# Tuning a nanobody against UreF

The target is the urease accessory protein UreF from Deinococcus, possibly a single domain of it: MMSDVKREGSSLNRSGDNPEDQTRVSLPPPAHHPSPITHHFLPRLIQLSDSAFPAGAYAFSDGLETLTASGTVRSADDLHRFLRGQLQSGWGQCDPPACALAWAGEPDLDDLLDLLKPVAGPLQASVRVGGNLRRAALRLWPEVLEGRSVPRHHAAAYGSVCRALGVPQEFAVTAYVSAWLLGRAVSATRLMKLGGLEAQSVAARLEADALACVQRALSAGTDDLGGFSPALDIAASEQPGLPMRLFQS

The starting binder is a nanobody (VHH): QVQLVESGGGLVQPGGSLRLSCAASGFTRPPLAYGWYRQAPGKQRELVARFITKRYIDYADSVKGRFTISGDNAKNTVYLQMNSLKPEDTAVYYCNALTGTGTRRYERYDYWGQGTQVTVSS

Modelled complex:
């Protein structure tokens, strides 16, 4: 005859007595099988990374648009080769590491990014999207972001906002790279004969390259960042099989 | 206070080599970039080499393959190795460093050394 069992409550969180900076998930209201949500940041990260997020992150495809118009990128295989090169040495050596460093609070990163983006178009795009991201994020999560200094460049703003939202660094950088990859693949469906499923297939085939890009970004210091210029990267990518970007000596 | 001090200049015959050094001191924050510039008599100062990161180094076309910029960020020293020197390389060579302010005002500062003379003649 099991008559009574004391329910939990062995651990009380009393307001005012010990207001710890708790990042832990509070217990949810009782349900028949309650399980605490362990990744509270995911809905916000998915929202921030979505193509519909009003930052305008996908308005700039000047490099890809030029390559498709010239006939240099005409097929799914051409697109795969182009995006792989960008992940390995072009875009991937600049913006993903900048996102990781901004998440970590690296000082002067905006000033460094100004130097790494010598062409006015890419520079203006980075700053414009970054500003839009900041404004949208502040509207959505004002209690987290009010009073914080958010960087100007998109990659840096993304990392900084993710940190403020409680997104772990690895998740932030992975989402940043993944959103870029999918966005460029989807943009290609509007620039060339490429079906929606073909674009998704290109992105899927690049998953290992995207994750390698993330790993390099998470390990990078400021001295590991390369310059990013779509015009220079386009010239380097016109010969398949060559590295997208080598050091200029 | 901030100082950039160049050394290693001198007189050298065509085809010779020189190594310039620039010792940086007094910075409260590491520079964002180092550069070597040169100014020949009657000409404007021009970029020779610029080190931003180990993955982003620029050279003037006239010196590519002959000059190499390198640095030791831990010692705040930057070098310019100049090989296969030509009379047209004759100039005063200046070290430059670019810093951020460390604030959100997005102001940057250029600092210049006093220069070191390089003369290439027989």
């Amino acid at each position: 005859m099991m008559s009574d069992v004391k329910r939990e409550g062995s651990s009380l969180n009393r307001s005012g007595d010990n207001p710890e900076d708790q990042t832990r998930v509070s217990l949810p209201p009782p349900a028949h099988h309650p399980s605490p949500i362990t990744h509270h940041f995911l809905p916000r990260l998915i929202q921030l990374s979505d193509s519909a997020f009003p930052a305008g992150a996908y308005a700039f495809s000047d490099g890809l648009e030029t390559l498709t118009a010239s006939g240099t990128v005409r097929s799914a295989d051409d697109l795969h080769r182009f995006l792989r090169g960008q992940l390995q040495s072009g875009w991937g050596q600049c913006d993903p590491p900048a996102c990781a460093l901004a998440w970590a609070g690296e000082p002067d990163l905006d000033d460094l990014l100004d130097l790494l983006k010598p062409v006015a178009g890419p520079l203006q795009a980075s700053v414009r999207v970054g500003g839009n991201l900041r404004r949208a994020a502040l509207r959505l999560w004002p209690e987290v972001l009010e009073g914080r200094s958010v960087p100007r460049h998109h990659a840096a703003a993304y990392g900084s906002v993710c940190r403020a939202l409680g997104v772990p660094q690895e998740f932030a950088v992975t989402a940043y790279v993944s959103a870029w990859l999918l966005g460029r693949a989807v943009s290609a469906t509007r620039l060339m004969k490429l079906g929606g499923l073909e674009a998704q297939s290109v992105a899927a085939r690049l998953e290992a390259d995207a994750l390698a890009c993330v790993q390099r970004a998470l390990s990078a210091g400021t001295d590991d960042l390369g310059g990013f210029s779509p015009a220079l990267d386009i010239a380097a990518s016109e010969q398949p099989g060559l590295p997208m970007r080598l050091f200029q000596s | 206070q901030v100082q950039l001090v160049e050394s290693g200049g001198g007189l050298v015959q065509p085809g010779g080599s020189l190594r310039l050094s620039c010792a940086a001191s007094g910075f409260t924050r590491p520079p964002l970039a180092y550069g070597w510039y040169r100014q020949a008599p009657g000409k404007q100062r021009e970029l020779v080499a610029r080190f931003i990161t180990k993955r982003y180094i620029d050279y003037a076309d006239s010196v590519k393959g002959r000059f190499t910029i390198s640095g030791d960020n831990a010692k705040n020293t930057v070098y310019l190795q100049m090989n296969s020197l030509k009379p047209e390389d004759t100039a005063v060579y200046y070290c430059n460093a670019l810093t951020g302010t460390g604030t959100r005002r997005y102001e940057r500062y250029d600092y210049w050394g006093q220069g070191t003379q390089v003369t290439v003649s027989s």

The site on the target combines a helical patch of aspartates and leucines (D111, L112, D114, L115, L116), the loop residue D108, a loop spanning V150 to R152, and a stretch from T222 to G227 that passes from helix into loop. The binder approaches with its three variable loops, CDR1, CDR2 and CDR3. Numbering is sequential along each chain.

All structures and binding effects described here are computed, not measured. Each variant is built from the best design so far, the current lead, and is carried forward only if it improves on it.

## 1. G100S and G102S

In the binder's CDR3, G100 grazes target D108 and D111, while the backbone of G102 hydrogen-bonds to D108. These swaps leave predicted affinity about the same, so the starting design remains the current lead.

S100 hydrogen-bonds to both aspartates, but S102 makes no lasting contact, and binder R108 loses its salt bridge to target D111. Gains and losses may cancel.

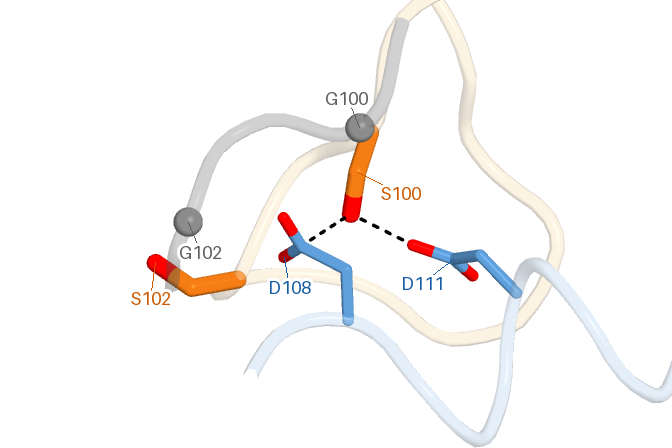
G100S and G102S beside target D108 and D111, with old side chains gray, new ones orange and target residues blue. These views use one predicted model apiece and draw its polar contacts as dashes; the text counts only contacts that most of the models share.

## 2. A33L and T101I

A33 in CDR1 brushes target L115, and T101 in CDR3 lies lightly against target D108 and D111. So edited, the binder is expected to bind far less strongly.

No reliable docked arrangement emerges. Leucine may crowd its neighbors, or nonpolar isoleucine may suit the acidic surface poorly.

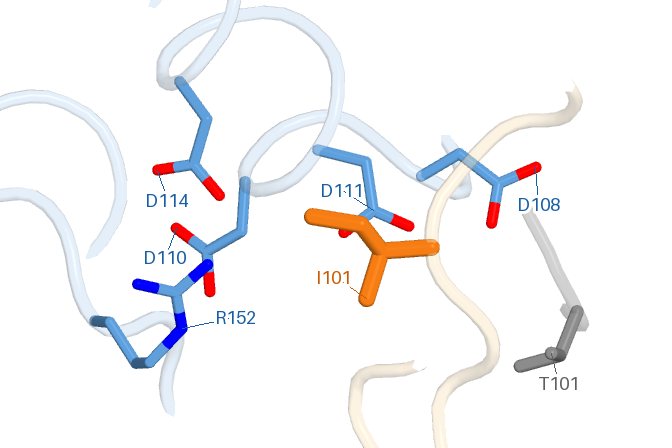
T101I, overlaid on the earlier pose, near target D108, D110 and D111.

## 3. T53Q and R108N

In CDR2, T53 rests against target D223 and L225 and hydrogen-bonds to the L225 backbone. R108 in CDR3 forms salt bridges with target D111 and D114. With both swaps in place, the modelled binder falls far below the current lead.

Its placement becomes uncertain. Neutral asparagine cannot form salt bridges, and glutamine may be too long to replace threonine's hydrogen bond.

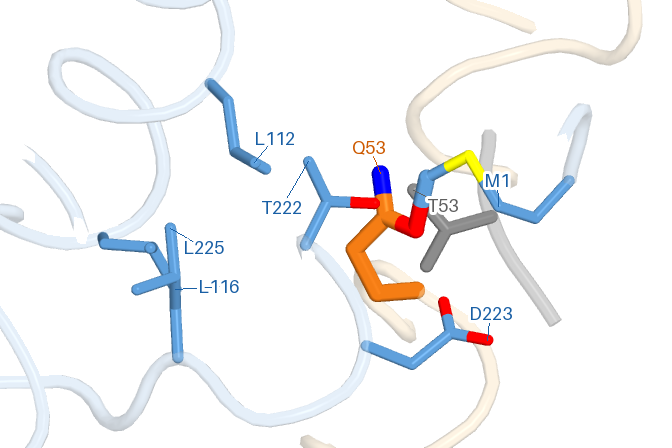
T53Q among target L112, D223 and L225.

## 4. R29Y and R104Y

R29 in CDR1 forms a salt bridge with target D108, and R104 in CDR3 hydrogen-bonds to target S149. In predicted binding, the current lead has a large advantage over this variant.

The model cannot place the variant with confidence. Losing the charge opposite D108 is a plausible cause, though a ring at 104 might also fit badly.

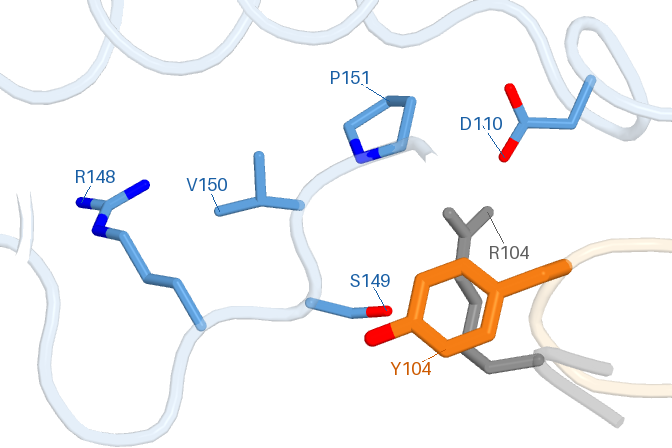
R104Y, overlaid on the earlier pose, beside target S149, V150 and P151.

## 5. K54T and R55F

In CDR2, K54 forms a salt bridge with target D224, and its backbone hydrogen-bonds to D223. R55 hydrogen-bonds to the target's D224 backbone and lies along D224 to G226. Together, the swaps sharply decrease predicted affinity.

No dependable complex results. Removing two positive side chains probably hurts beside these aspartates, and phenylalanine cannot supply arginine's hydrogen bond.

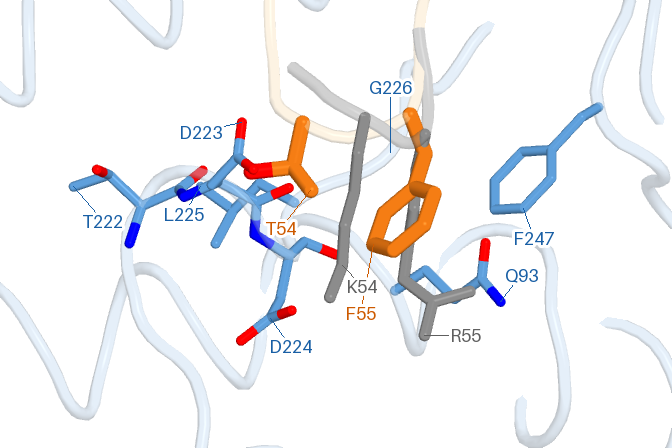
K54T and R55F, overlaid on the earlier pose, near target D223 to G226.

## 6. T53I and R55P

Binder T53 and R55 hydrogen-bond to the target backbone at L225 and D224, respectively. With these swaps, the binder is expected to bind much more weakly.

Its position is unresolved. Isoleucine keeps threonine's branching but lacks the hydroxyl, while proline removes a donor and constrains the loop. Either could loosen the hold on the target backbone.

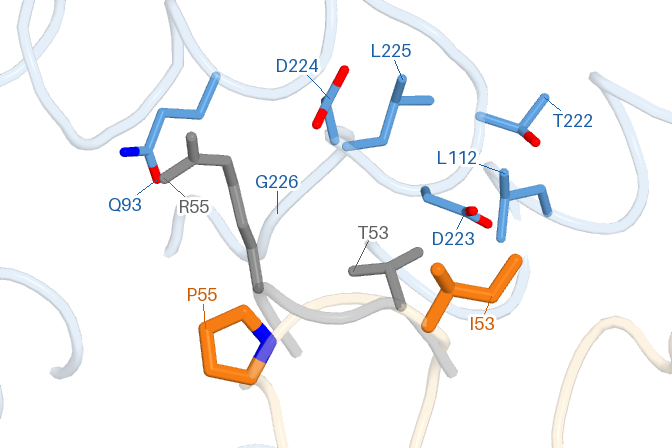
T53I and R55P beside target D223, D224 and L225.

## 7. L32F and G102A

L32 in CDR1 nestles against target D111 and L112, and the backbone of binder G102 bonds to target D108. In the model, this variant plainly underperforms the current lead.

The binder shifts: F32 touches target L115 in place of L112, and A102 loses steady contact. The larger ring may force the move, although alanine could contribute.

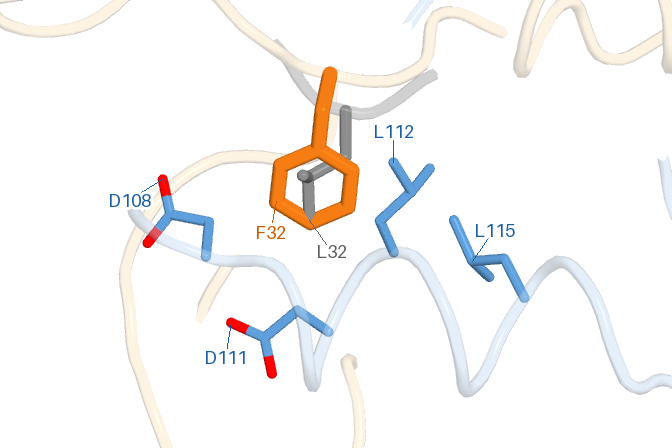
L32F beside target D111, L112 and L115.

## 8. G100Q and G102P

These CDR3 glycines lie at the target's acidic patch, G100 skimming D108 and D111 and G102 bonding to D108. Predicted binding favors the current lead by a wide margin.

The variant finds no convincing orientation. Glutamine may need too much room, and proline restricts the backbone and has no amide hydrogen to donate.

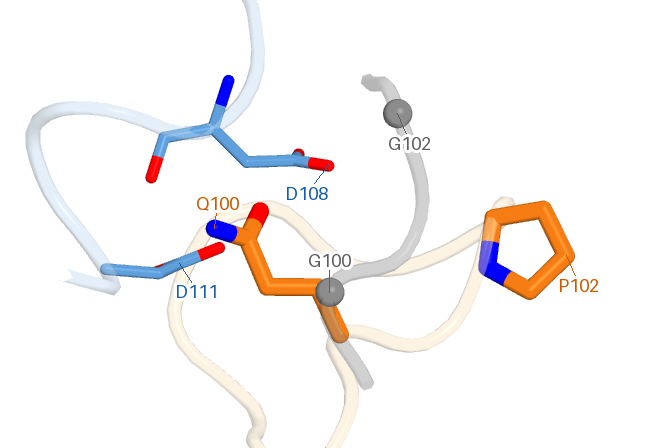
G100Q and G102P, overlaid on the earlier pose, near target D108 and D111.

## 9. R55Y and I57L

In CDR2, R55 runs along target D224 to G226, whereas I57 has no lasting target contact. These swaps greatly lower computed affinity.

Y55 touches only D224, without the hydrogen bond, and L57 remains out of contact. Losing arginine is the likelier cause, although an indirect effect of leucine is possible.

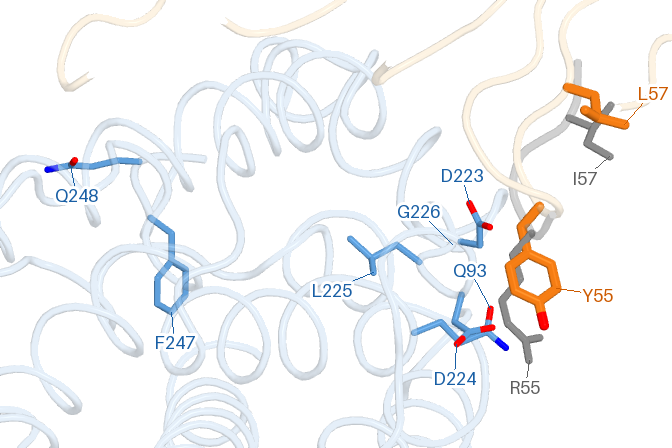
R55Y and I57L with target D224, L225 and G226.

## 10. G100S and Y106G

In CDR3, G100 grazes target D108 and D111, while Y106 hydrogen-bonds to target D110 and leans on R152. With these swaps, the binder is predicted to bind more strongly. It becomes the current lead, and both swaps are carried forward.

S100 fits against both aspartates and hydrogen-bonds to D111. G106 only skims D111, and binder G102 loses its bond to target D108. A small hydroxyl suits carboxylates, and removing the ring may let the loop settle. Because G100S also appeared in the tied first variant, serine cannot be credited alone.

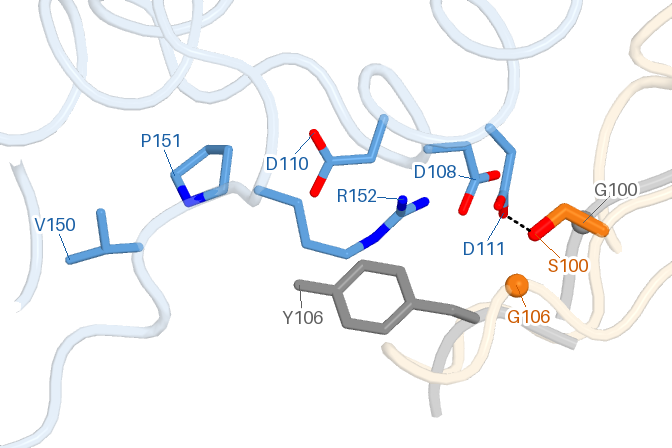
G100S and Y106G near target D108, D110, D111 and R152.

## 11. T53F and R55Q

Binder T53 and R55 still hydrogen-bond to the target backbone at L225 and D224. With these swaps in place, the binder is predicted to fall far short of the current lead.

No trustworthy arrangement is found. Phenylalanine adds bulk and removes a hydroxyl; glutamine can donate hydrogen bonds but lacks arginine's reach and charge. Either could be responsible.

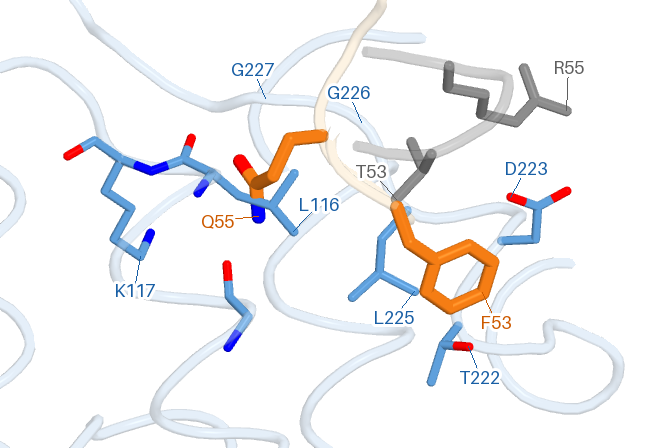
T53F and R55Q, overlaid on the earlier pose, near target D223, L225 and G226.

## 12. Y59H and R104Q

Y59 in CDR2 touches target Q248. R104 in CDR3 now hydrogen-bonds to target S149 and the V150 backbone. In predicted binding, variant and current lead roughly tie, so neither swap is kept.

Neither new residue makes steady contact, suggesting that the original contacts contribute little.

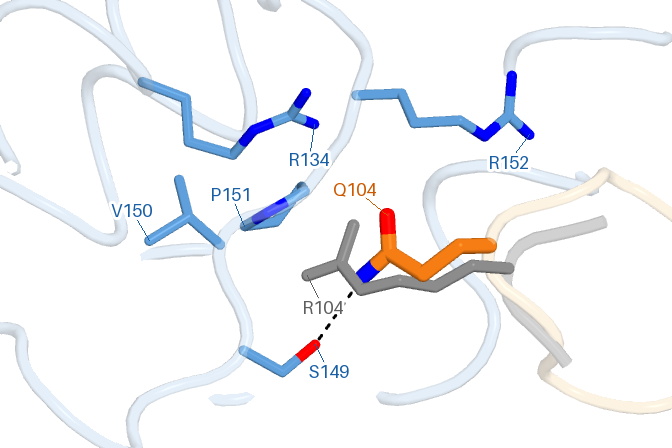
R104Q beside target S149, V150 and R152.

## 13. I52W and L98M

I52 in CDR2 and L98 in CDR3 both press against target L115. The pair of swaps causes a large drop in predicted affinity.

The binder can no longer be positioned reliably. Both replacements are hydrophobic, so shape is the likely problem: tryptophan is much bulkier, and methionine lacks leucine's branching.

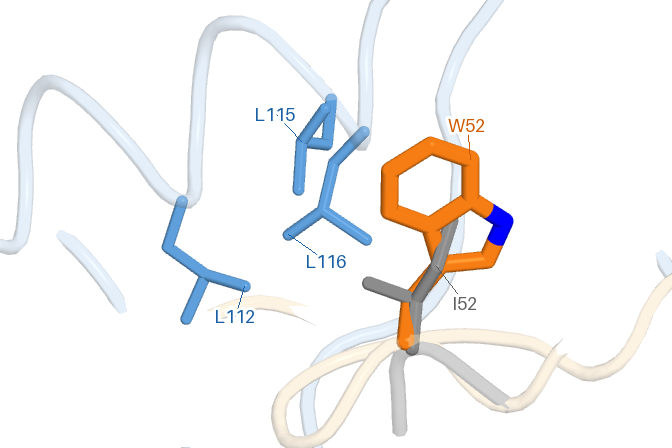
I52W, overlaid on the earlier pose, against target L112, L115 and L116.

## 14. P30R and K54R

P30 in CDR1 has no steady target contact. K54 in CDR2 bonds to target D223 through its backbone and pairs with D224 through its charge. So edited, the binder is expected to bind more strongly. This variant becomes the current lead, retaining both swaps.

R54 preserves those bonds, and R30 makes no lasting contact. Binder R104 trades its bond to target S149 for contact with R152. The contacts do not clearly explain the gain; extra positive charge near an acidic surface, or a freer CDR1, may help.

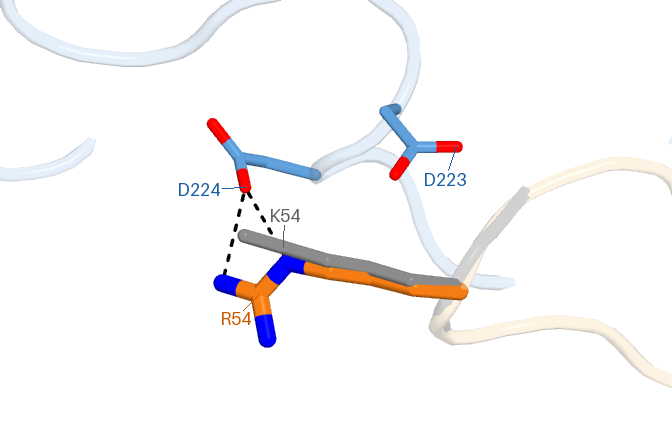
K54R beside target D223 and D224.

## 15. T53L and R104Q

Binder T53 bonds to the target's L225 backbone. Binder R104 bonds to target V150 and R152, close to the like-charged R134. With these swaps, the modelled binder greatly underperforms the current lead.

Its docking is uncertain. R104Q was tolerated in variant 12, albeit in an earlier lead, so suspicion falls on leucine, which is larger than threonine and has no hydroxyl.

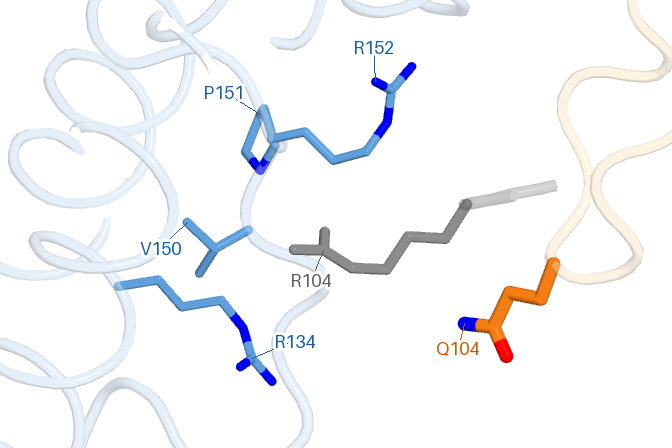
R104Q, overlaid on the earlier pose, near target R134, V150 and R152.

## 16. R54A and G102S

Binder R54 holds target D223 and D224, while G102 now only brushes target D108. The current lead has a clear advantage in predicted binding.

A54 keeps the backbone bonds to D223 but loses the salt bridge, and S102 makes no steady contact. Elsewhere, binder L32 leaves target L115, and binder S100 loses a bond to target D108. The missing charge is a likely cause, though serine may contribute.

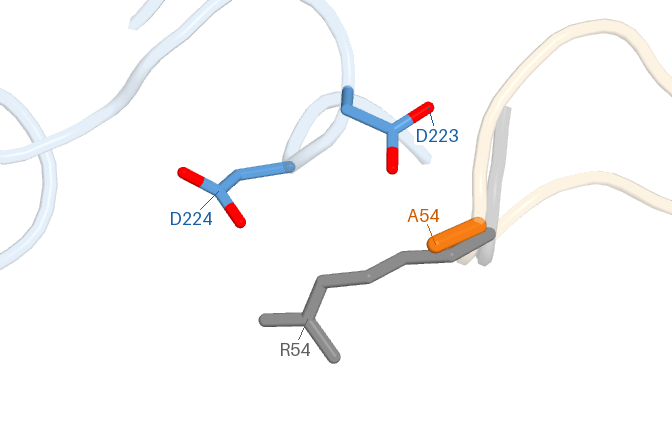
R54A beside target D223 and D224.

## What this target wants

The best design is variant 14, which carries P30R, K54R, G100S and Y106G and is predicted to bind far better than the start: QVQLVESGGGLVQPGGSLRLSCAASGFTRRPLAYGWYRQAPGKQRELVARFITRRYIDYADSVKGRFTISGDNAKNTVYLQMNSLKPEDTAVYYCNALTSTGTRRGERYDYWGQGTQVTVSS

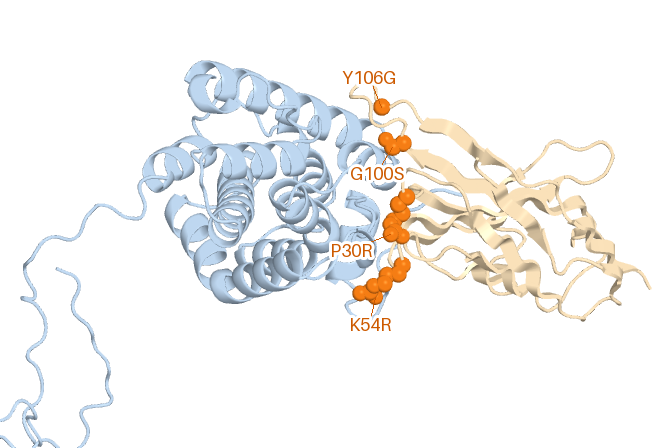
The final complex, with the target pale blue, the binder pale orange and side chains that differ from the start as orange spheres.

The predictions favor positive side chains facing the target's aspartates: binder R29 at D108, R108 at D111 and D114, and R54 at D224. They also favor precise hydrogen bonding in CDR2, where binder T53 and R55 grip the target backbone. Every variant altering either fares far worse, though each includes a second swap.

At the target's leucine patch, the models favor moderately sized aliphatic residues, binder L32, I52 and L98, with Y56 alongside against target L116. In CDR3 they favor a small donor at 100, facing target D108 and D111, combined with glycine at 106. Binder positions 59 and 104 appear more forgiving.

The predictions argue against larger rings at binder positions 32 and 52, bulk at 53, proline at 55 or 102, and removing the positive charges that face the acidic surface.